Mutations of a minibinder against a Microlunatus GNAT superfamily N-acetyltransferase

A valine in a proline-rich loop marked the site on this acetyltransferase, pairing its backbone with a loop of the 86-residue starting binder. Structures and effects on binding were all computational predictions, and none was measured.

Target sequence: MATSELHDSAVRVLSAAFLDDPVLSWAFPDRQTRPTALNLVLAAFLRNGRLRTIEDGDRLRAVAVWCSPAEHEVPAPDQPDPVLIPHLGRLAELGRLLDDRYPGDADHRYLRVIGVGPKDRGRGYGGALLAEGLAECDAAGLPAYLEASAPRNAALYARHGFRPYGPPIQLPDGPELFPLWREPAPKITNRTESRP

Starting binder: MTAEEVRNNAAWYVGFNFTLESLLREIEKFKKRLEEEEDEEVKEALEDLLDLLEELAEKRRRRREAWEERERRRDRRGDRRDRRRR

Modelled complex:
Amino acid sequence: MATSELHDSAVRVLSAAFLDDPVLSWAFPDRQTRPTALNLVLAAFLRNGRLRTIEDGDRLRAVAVWCSPAEHEVPAPDQPDPVLIPHLGRLAELGRLLDDRYPGDADHRYLRVIGVGPKDRGRGYGGALLAEGLAECDAAGLPAYLEASAPRNAALYARHGFRPYGPPIQLPDGPELFPLWREPAPKITNRTESRP
Amino acid sequence: MTAEEVRNNAAWYVGFNFTLESLLREIEKFKKRLEEEEDEEVKEALEDLLDLLEELAEKRRRRREAWEERERRRDRRGDRRDRRRR
């Protein structure tokens, strides 16, 4: 119940954050109806992953969903939602291209989505939330993987140690996506003696 | 079920990364549907859909096997810090 309300709020924040995202604009070209399609897709992503948030007061500022390899897959609903049917051609192309590049045989953590509410951008919330998730990756000794959907985020990811994972993905008549990989930070351990 | 509806199902399974369990359930559903179908265009679409679903399921199976093998190796070492200890 409280978790369901949190997930609904998270979907709303992410939908607003991705409203003008180049890749999702390509998949859902009608901006007026795009939010309905975004809500469906983003709600599906939240069902099988680990939600991380930054809250300030009673307001969600930033939302991320992280997945282990076991959480990368999502349970199928019985039928496609009718809202998505006109878009299945583009969604299939996107899904195929992403799946071809996904590092499915390597252990890692996958950043499925990260977004900051439009009114809260430019205050460091995205970077802070990303840093928190990457600290968890470092503690586990695990790499991180993501597909960047907008060039404006590339500098943020590079500052956090993400490097290109193969060439960009070119969507037909659309933008590029940028698969990125980050090795965990090394742990420092005394090898022979304690130090004060 | 029309051939177009079958082809929409194919795009659905390509567009989203569904679990192995979901894919196996769908394979059994469509095999049963194929056995009952008499329309040749629909049968051909169902055969194509089943071929796709089997490919996707095999890909998911390989990913799960790799993940499970990595977990077994980690468990055999018996230490959450085994990457640093020798």

Each design was built on and compared with the reference, the best design up to that point. All mutations were in the binder.

(1) p.Arg63Phe replaced a helix 3 arginine that formed a salt bridge with target Asp99, hydrogen-bonded to its backbone and lay against Gly104. At first look, the mutation seemed to hurt predicted binding. Phe63 contacted only target Pro69, and binder Lys59 also lost its bridge to Asp99. A nonpolar ring probably could not substitute for a cation beside this acidic residue.

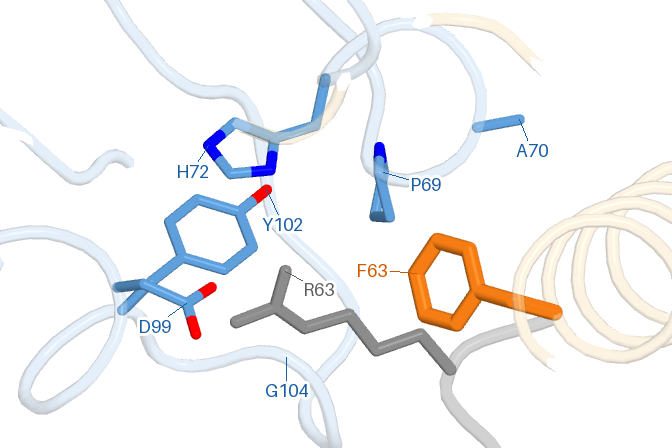
Close-up of p.Arg63Phe with target Pro69, Asp99 and Gly104, showing the old side chain in gray, the new one in orange and target residues in blue. Dashes in these pictures mark polar contacts in a single prediction; the text goes by what most predictions agree on, which may be fewer bonds.

(2) p.Asn9His changed a helix 1 residue with no consistent target contact. The variant was predicted to bind about as well as the reference, which was retained. His9 reached target Pro80, but this peripheral contact apparently added little.

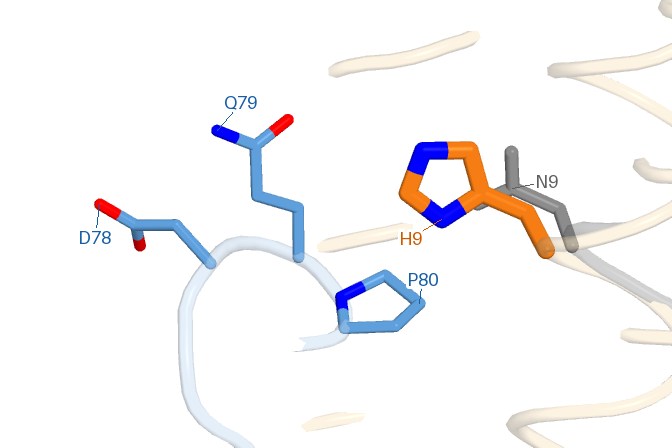
Position 9 in p.Asn9His, with target Asp78, Gln79 and Pro80.

(3) p.Thr19Leu altered a loop residue that rested on target Glu73, Val74 and Pro75 and made a backbone-to-backbone hydrogen bond with Val74. Incorporating it reduced computed affinity. Leu19 kept Glu73 and Pro75 but lost Val74, and binder Ser22 let go of Ala76. Threonine, which is β-branched and favors extended backbones, may have held the two loops in register.

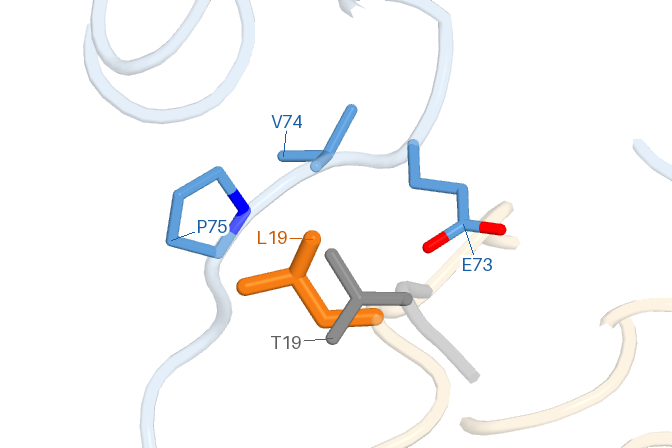
Close-up of p.Thr19Leu beside target Glu73, Val74 and Pro75.

(4) p.Phe18Leu + p.Lys59Glu changed a loop phenylalanine lying along target Val74 to Pro77 and a helix 3 lysine bridged to Asp99. The substitutions sharply reduced predicted affinity, and the binder could not be placed reliably. Losing an aromatic face against prolines and putting an acid near Asp99 were both plausible causes, but were not separated.

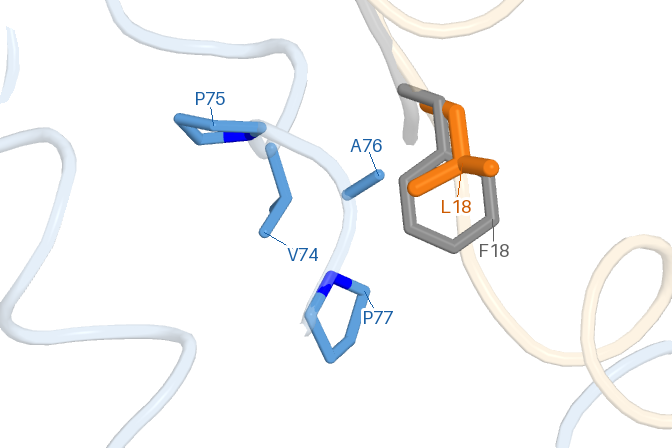
The p.Phe18Leu site, with target Val74, Pro75, Ala76 and Pro77.

(5) p.Trp12Ala truncated a helix 1 tryptophan nestled among target Pro77, Pro80, Leu84 and Leu88. The main finding was a weaker modelled interaction. Ala12 retained Pro80 and Leu88 only, suggesting that a large side chain was needed to span this hydrophobic patch.

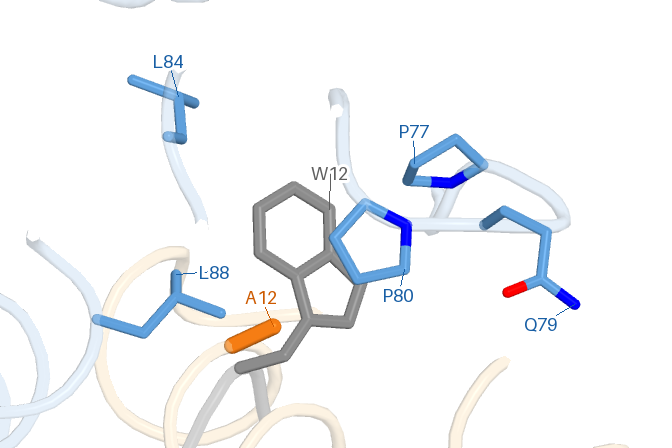
Close-up of p.Trp12Ala with target Pro77, Pro80, Leu84 and Leu88.

(6) p.Leu20Phe + p.Lys59Arg + p.Ala66Val + p.Arg83Ala combined four changes. Leu20, in helix 2, had hydrogen-bonded through its backbone to target Glu73, and Lys59 had paired with Asp99, while Ala66 and Arg83 had no stable partner. The set appeared to hurt predicted binding. Arg59 kept the bridge, Val66 met target Asp105, Ala83 remained free and Phe20 only grazed Glu73. The lost hydrogen bond may have mattered, although no mutation was isolated.

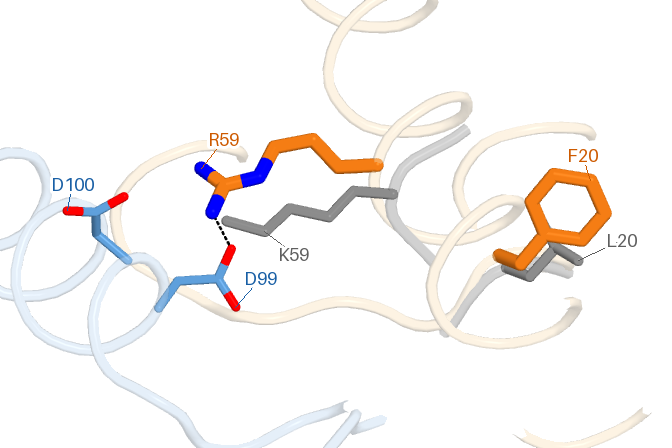
Close-up of p.Lys59Arg and p.Leu20Phe, with target Asp99 and Asp100.

(7) p.Gly15Lys added a side chain where helix 1 skimmed target Leu91, Ala92 and Gly95. The variant was a far worse predicted binder than the reference and had no dependable pose. The closely apposed helices probably left no room for a long, charged residue.

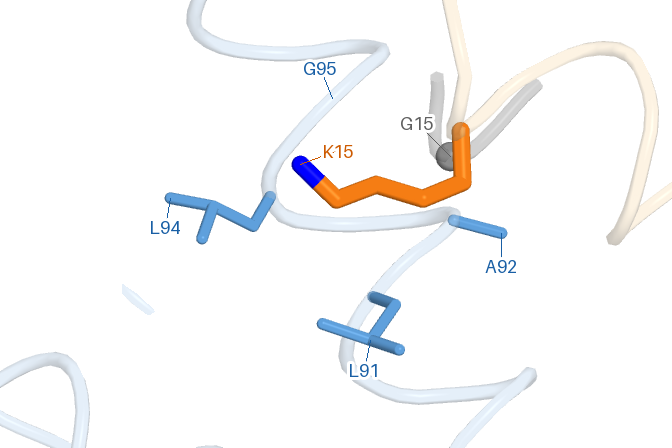
Position 15 in p.Gly15Lys, with target Leu91, Ala92 and Gly95.

(8) p.Phe16Glu + p.Arg60Tyr + p.Arg63Tyr + p.Arg84Lys altered the binder's loop contact with target Val41 and Leu91, its helix 3 contacts with Glu73, Asp99 and Gly104, and a tail arginine near the like-charged target Lys187. Incorporating them greatly lowered computed affinity, and no convincing complex emerged. Charge on a hydrophobic surface and removal of the Arg63 bridge could each have contributed.

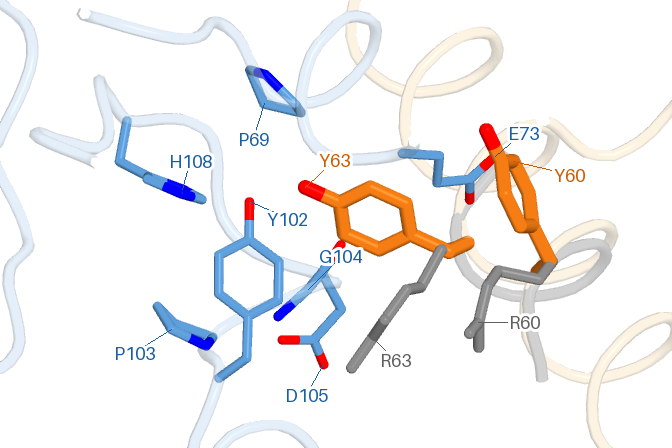
The p.Arg63Tyr and p.Arg60Tyr side chains laid onto the reference pose, with target Pro69, Glu73, Tyr102 and Gly104.

(9) p.Lys29Arg + p.Trp67Arg changed a helix 2 lysine that brushed target Asp78 and a helix 3 tryptophan that lay on Pro69 and Asp107. The substitutions enhanced predicted affinity, and this design became the reference. Arg67 contacted target Pro69 and Ala70, whereas Arg29 had no steady partner. Binder Arg70 reached Ala106, and binder Glu71 no longer sat close to the like-charged Asp107. Helix 3 may have settled more favorably on this acidic surface, but neither mutation was tested alone.

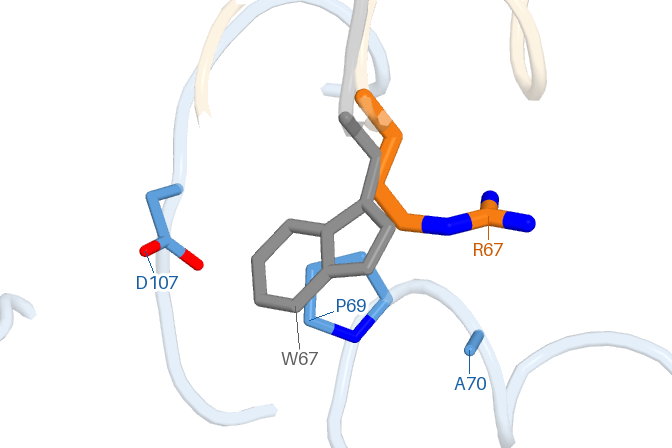
Close-up of p.Trp67Arg with target Pro69, Ala70 and Asp107.

(10) p.Val14Phe + p.Phe16Trp + p.Leu20Ala + p.Arg67Asp replaced residues that touched, respectively, target Ala92 and Arg96, Leu91, Glu73 (faintly), and Pro69 and Ala70. The result was a much weaker modelled interaction, with no trustworthy placement of the binder. Crowding by the larger rings, or repulsion of Asp67 by the acidic target surface, might have been responsible.

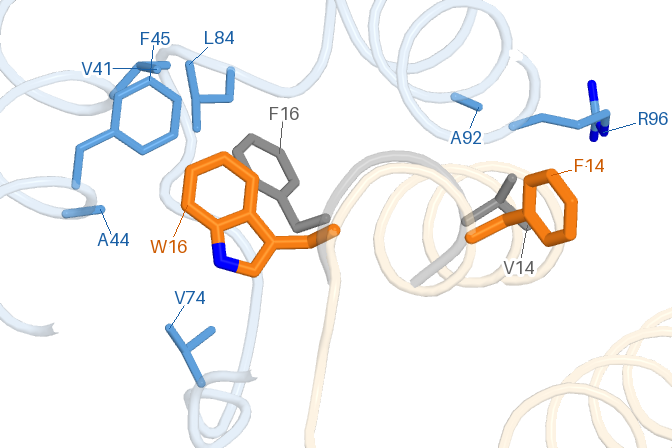
Close-up of p.Phe16Trp and p.Val14Phe, with target Val41, Leu84, Ala92 and Arg96.

(11) p.Trp12Ala was applied to the current reference, in which the tryptophan covered target Pro77, Pro80 and Leu88. It seemed to hurt predicted binding. Ala12 scarcely reached Pro80 and Leu88, and a new contact between binder Phe16 and target Leu84 did not compensate. As in design 5, the broad indole ring appeared to matter.

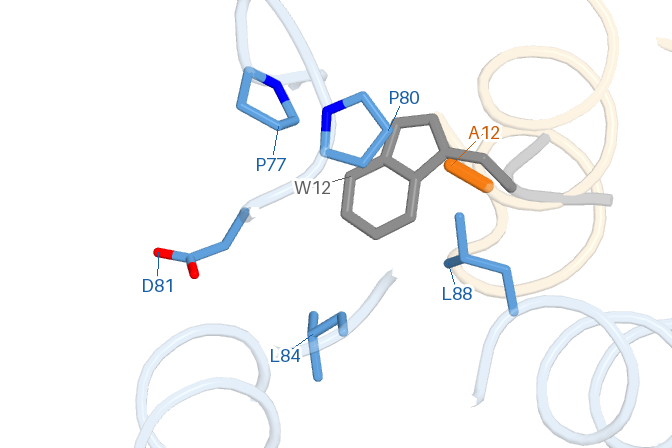
Position 12 in p.Trp12Ala, with target Pro77, Pro80, Leu84 and Leu88.

(12) p.Arg70Lys exchanged a helix 3 arginine that hydrogen-bonded to the backbone of target Asp105 and leaned on Ala106 and Asp107. The variant was a better predicted binder and became the reference. Lys70 kept the hydrogen bond and added a salt bridge with Asp105. Binder Arg63 and Arg67 gained bonds to the backbones of target Tyr102 and Gly104, although Arg74 lost its bridge to Asp107. A closer fit along this loop was a likely explanation.

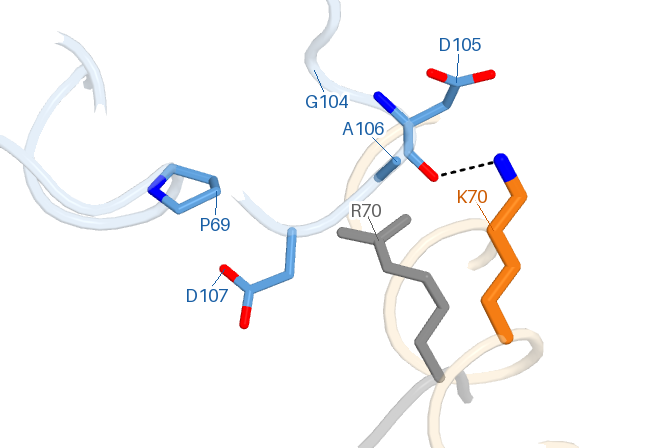
Close-up of p.Arg70Lys with target Asp105, Ala106 and Asp107.

(13) p.Gly15Ala changed the glycine lying just off target Leu91, Ala92 and Gly95. Incorporating it boosted computed affinity, and it was carried forward. Ala15 settled against Leu91, binder Phe16 shifted from Leu91 to Leu84, and Lys70 lost some of its hold. A methyl group probably filled a gap too small for the lysine of design 7, and may also have stabilized the helix.

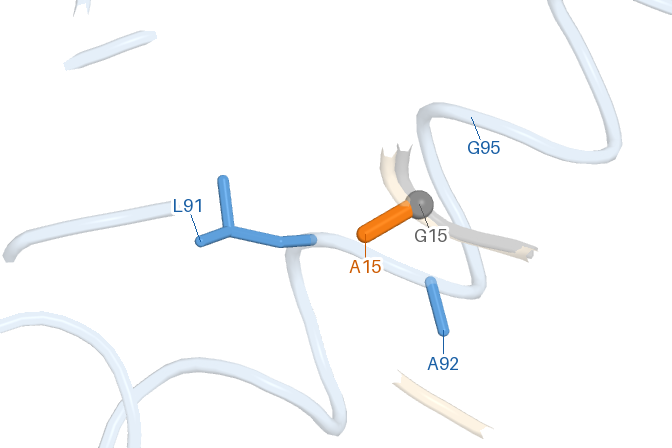
The p.Gly15Ala site, with target Leu91, Ala92 and Gly95.

(14) p.Asn9His + p.Ala11Leu + p.Val14Glu + p.Lys70Trp altered helix 1 residues that touched target Pro80 (faintly), Leu88, and Ala92 and Arg96, along with the lysine bridged to Asp105. The substitutions enhanced predicted affinity and gave a new reference. His9 met target Gln79 and Pro80, Leu11 spanned Leu88 and Ala92, and Glu14 formed a salt bridge with Arg96. Trp70 spread over Pro69 and Asp105 to Asp107, hydrogen-bonding to the last. Broader packing may have outweighed the lost lysine bridge, but no single mutation could be credited.

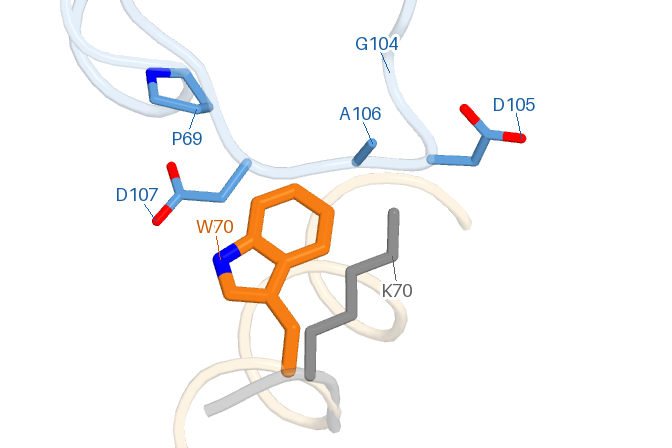
Close-up of p.Lys70Trp, with the old binder laid onto the new pose, beside target Pro69, Asp105, Ala106 and Asp107.

(15) p.Lys59Arg replaced a lysine that now bridged target Asp99 and Asp100. The modelled interaction stayed about as strong, and the reference stood. Arg59 paired only with Asp99, binder Arg64 gained a bridge to Glu73, and Trp70 lost some packing. Either cation appeared to serve, which suggested that the loss in design 6 arose from its other mutations.

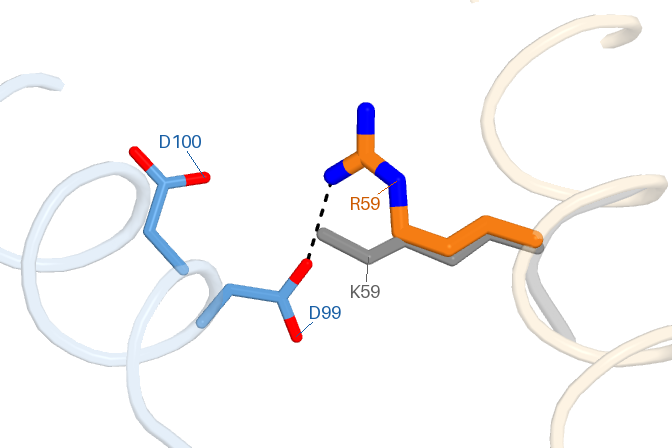
Close-up of p.Lys59Arg with target Asp99 and Asp100.

(16) p.Asn17Gly + p.Arg74Glu changed a loop asparagine hydrogen-bonded to target His72 and the Val74 backbone, and a helix 3 arginine bridged to Asp107. The pair seemed neutral for predicted binding and was not adopted. Gly17 preserved the backbone bond, Glu74 had no lasting contact, and binder Arg60 gained a bridge to Glu73. The lost side-chain contacts were apparently dispensable or offset.

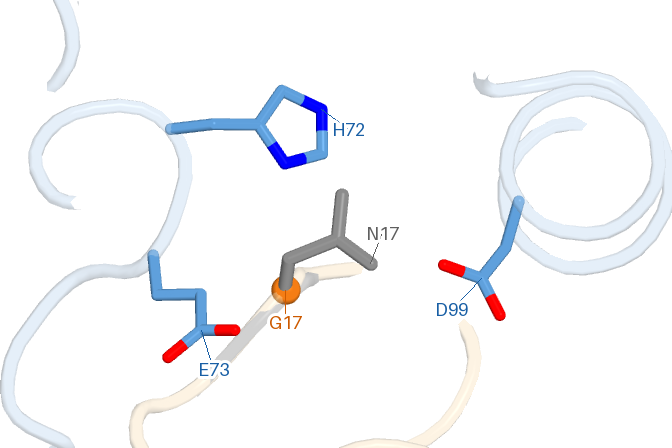
The p.Asn17Gly site, with target His72, Glu73 and Asp99.

(17) p.Glu14Gln neutralized the glutamate that lay on target Ala92 and Arg96 and formed a salt bridge with the latter. The variant was predicted to bind about as well as the reference, which was retained. Gln14 kept the packing without the bridge, implying that this charge pair contributed little.

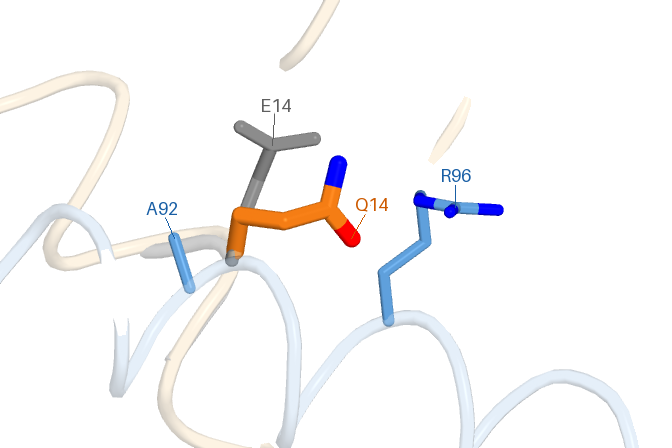
Close-up of p.Glu14Gln with target Ala92 and Arg96.

Design 14 was the best overall, with a confidently modelled interface and far better predicted binding than the starting binder. Relative to the start, it carried p.Asn9His + p.Ala11Leu + p.Val14Glu + p.Gly15Ala + p.Lys29Arg + p.Trp67Arg + p.Arg70Trp.

Final binder: MTAEEVRNHALWYEAFNFTLESLLREIERFKKRLEEEEDEEVKEALEDLLDLLEELAEKRRRRREAREEWERRRDRRGDRRDRRRR

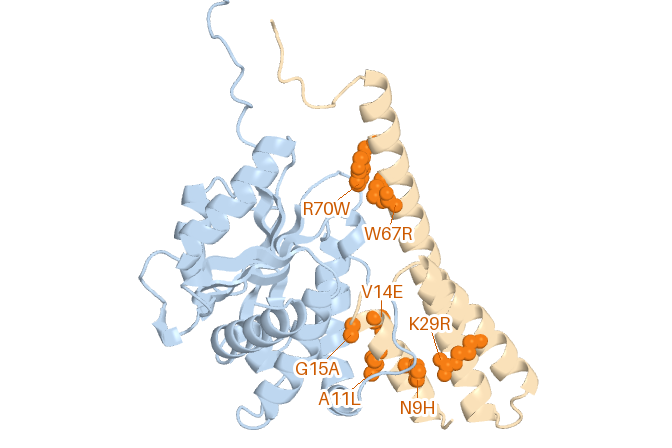
The final complex, with the target in pale blue, the binder in pale orange and side chains differing from the start as orange spheres.

In binder helix 1, the predictions favored a large aromatic residue at position 12, over target Pro77, Pro80 and Leu88, and a small alanine at 15, against Leu91. In the following loop they favored Thr19 and backbone pairing with target Val74. Phe16 and Phe18 supplied hydrophobic packing, although neither was mutated alone. In helix 3 they favored Arg63 and either lysine or arginine at 59, facing target Asp99. Leu11, Arg67 and Trp70 arrived in successful combinations, with Trp70 covering the target's Asp105 to Asp107 loop. Binder positions 9, 14, 17 and 74 appeared tolerant of the changes tried. The predictions disfavored shrinking Trp12, a long charged side chain at 15, leucine at 19 and an aromatic ring at 63, and, less certainly, acidic residues at 16, 59 or 67.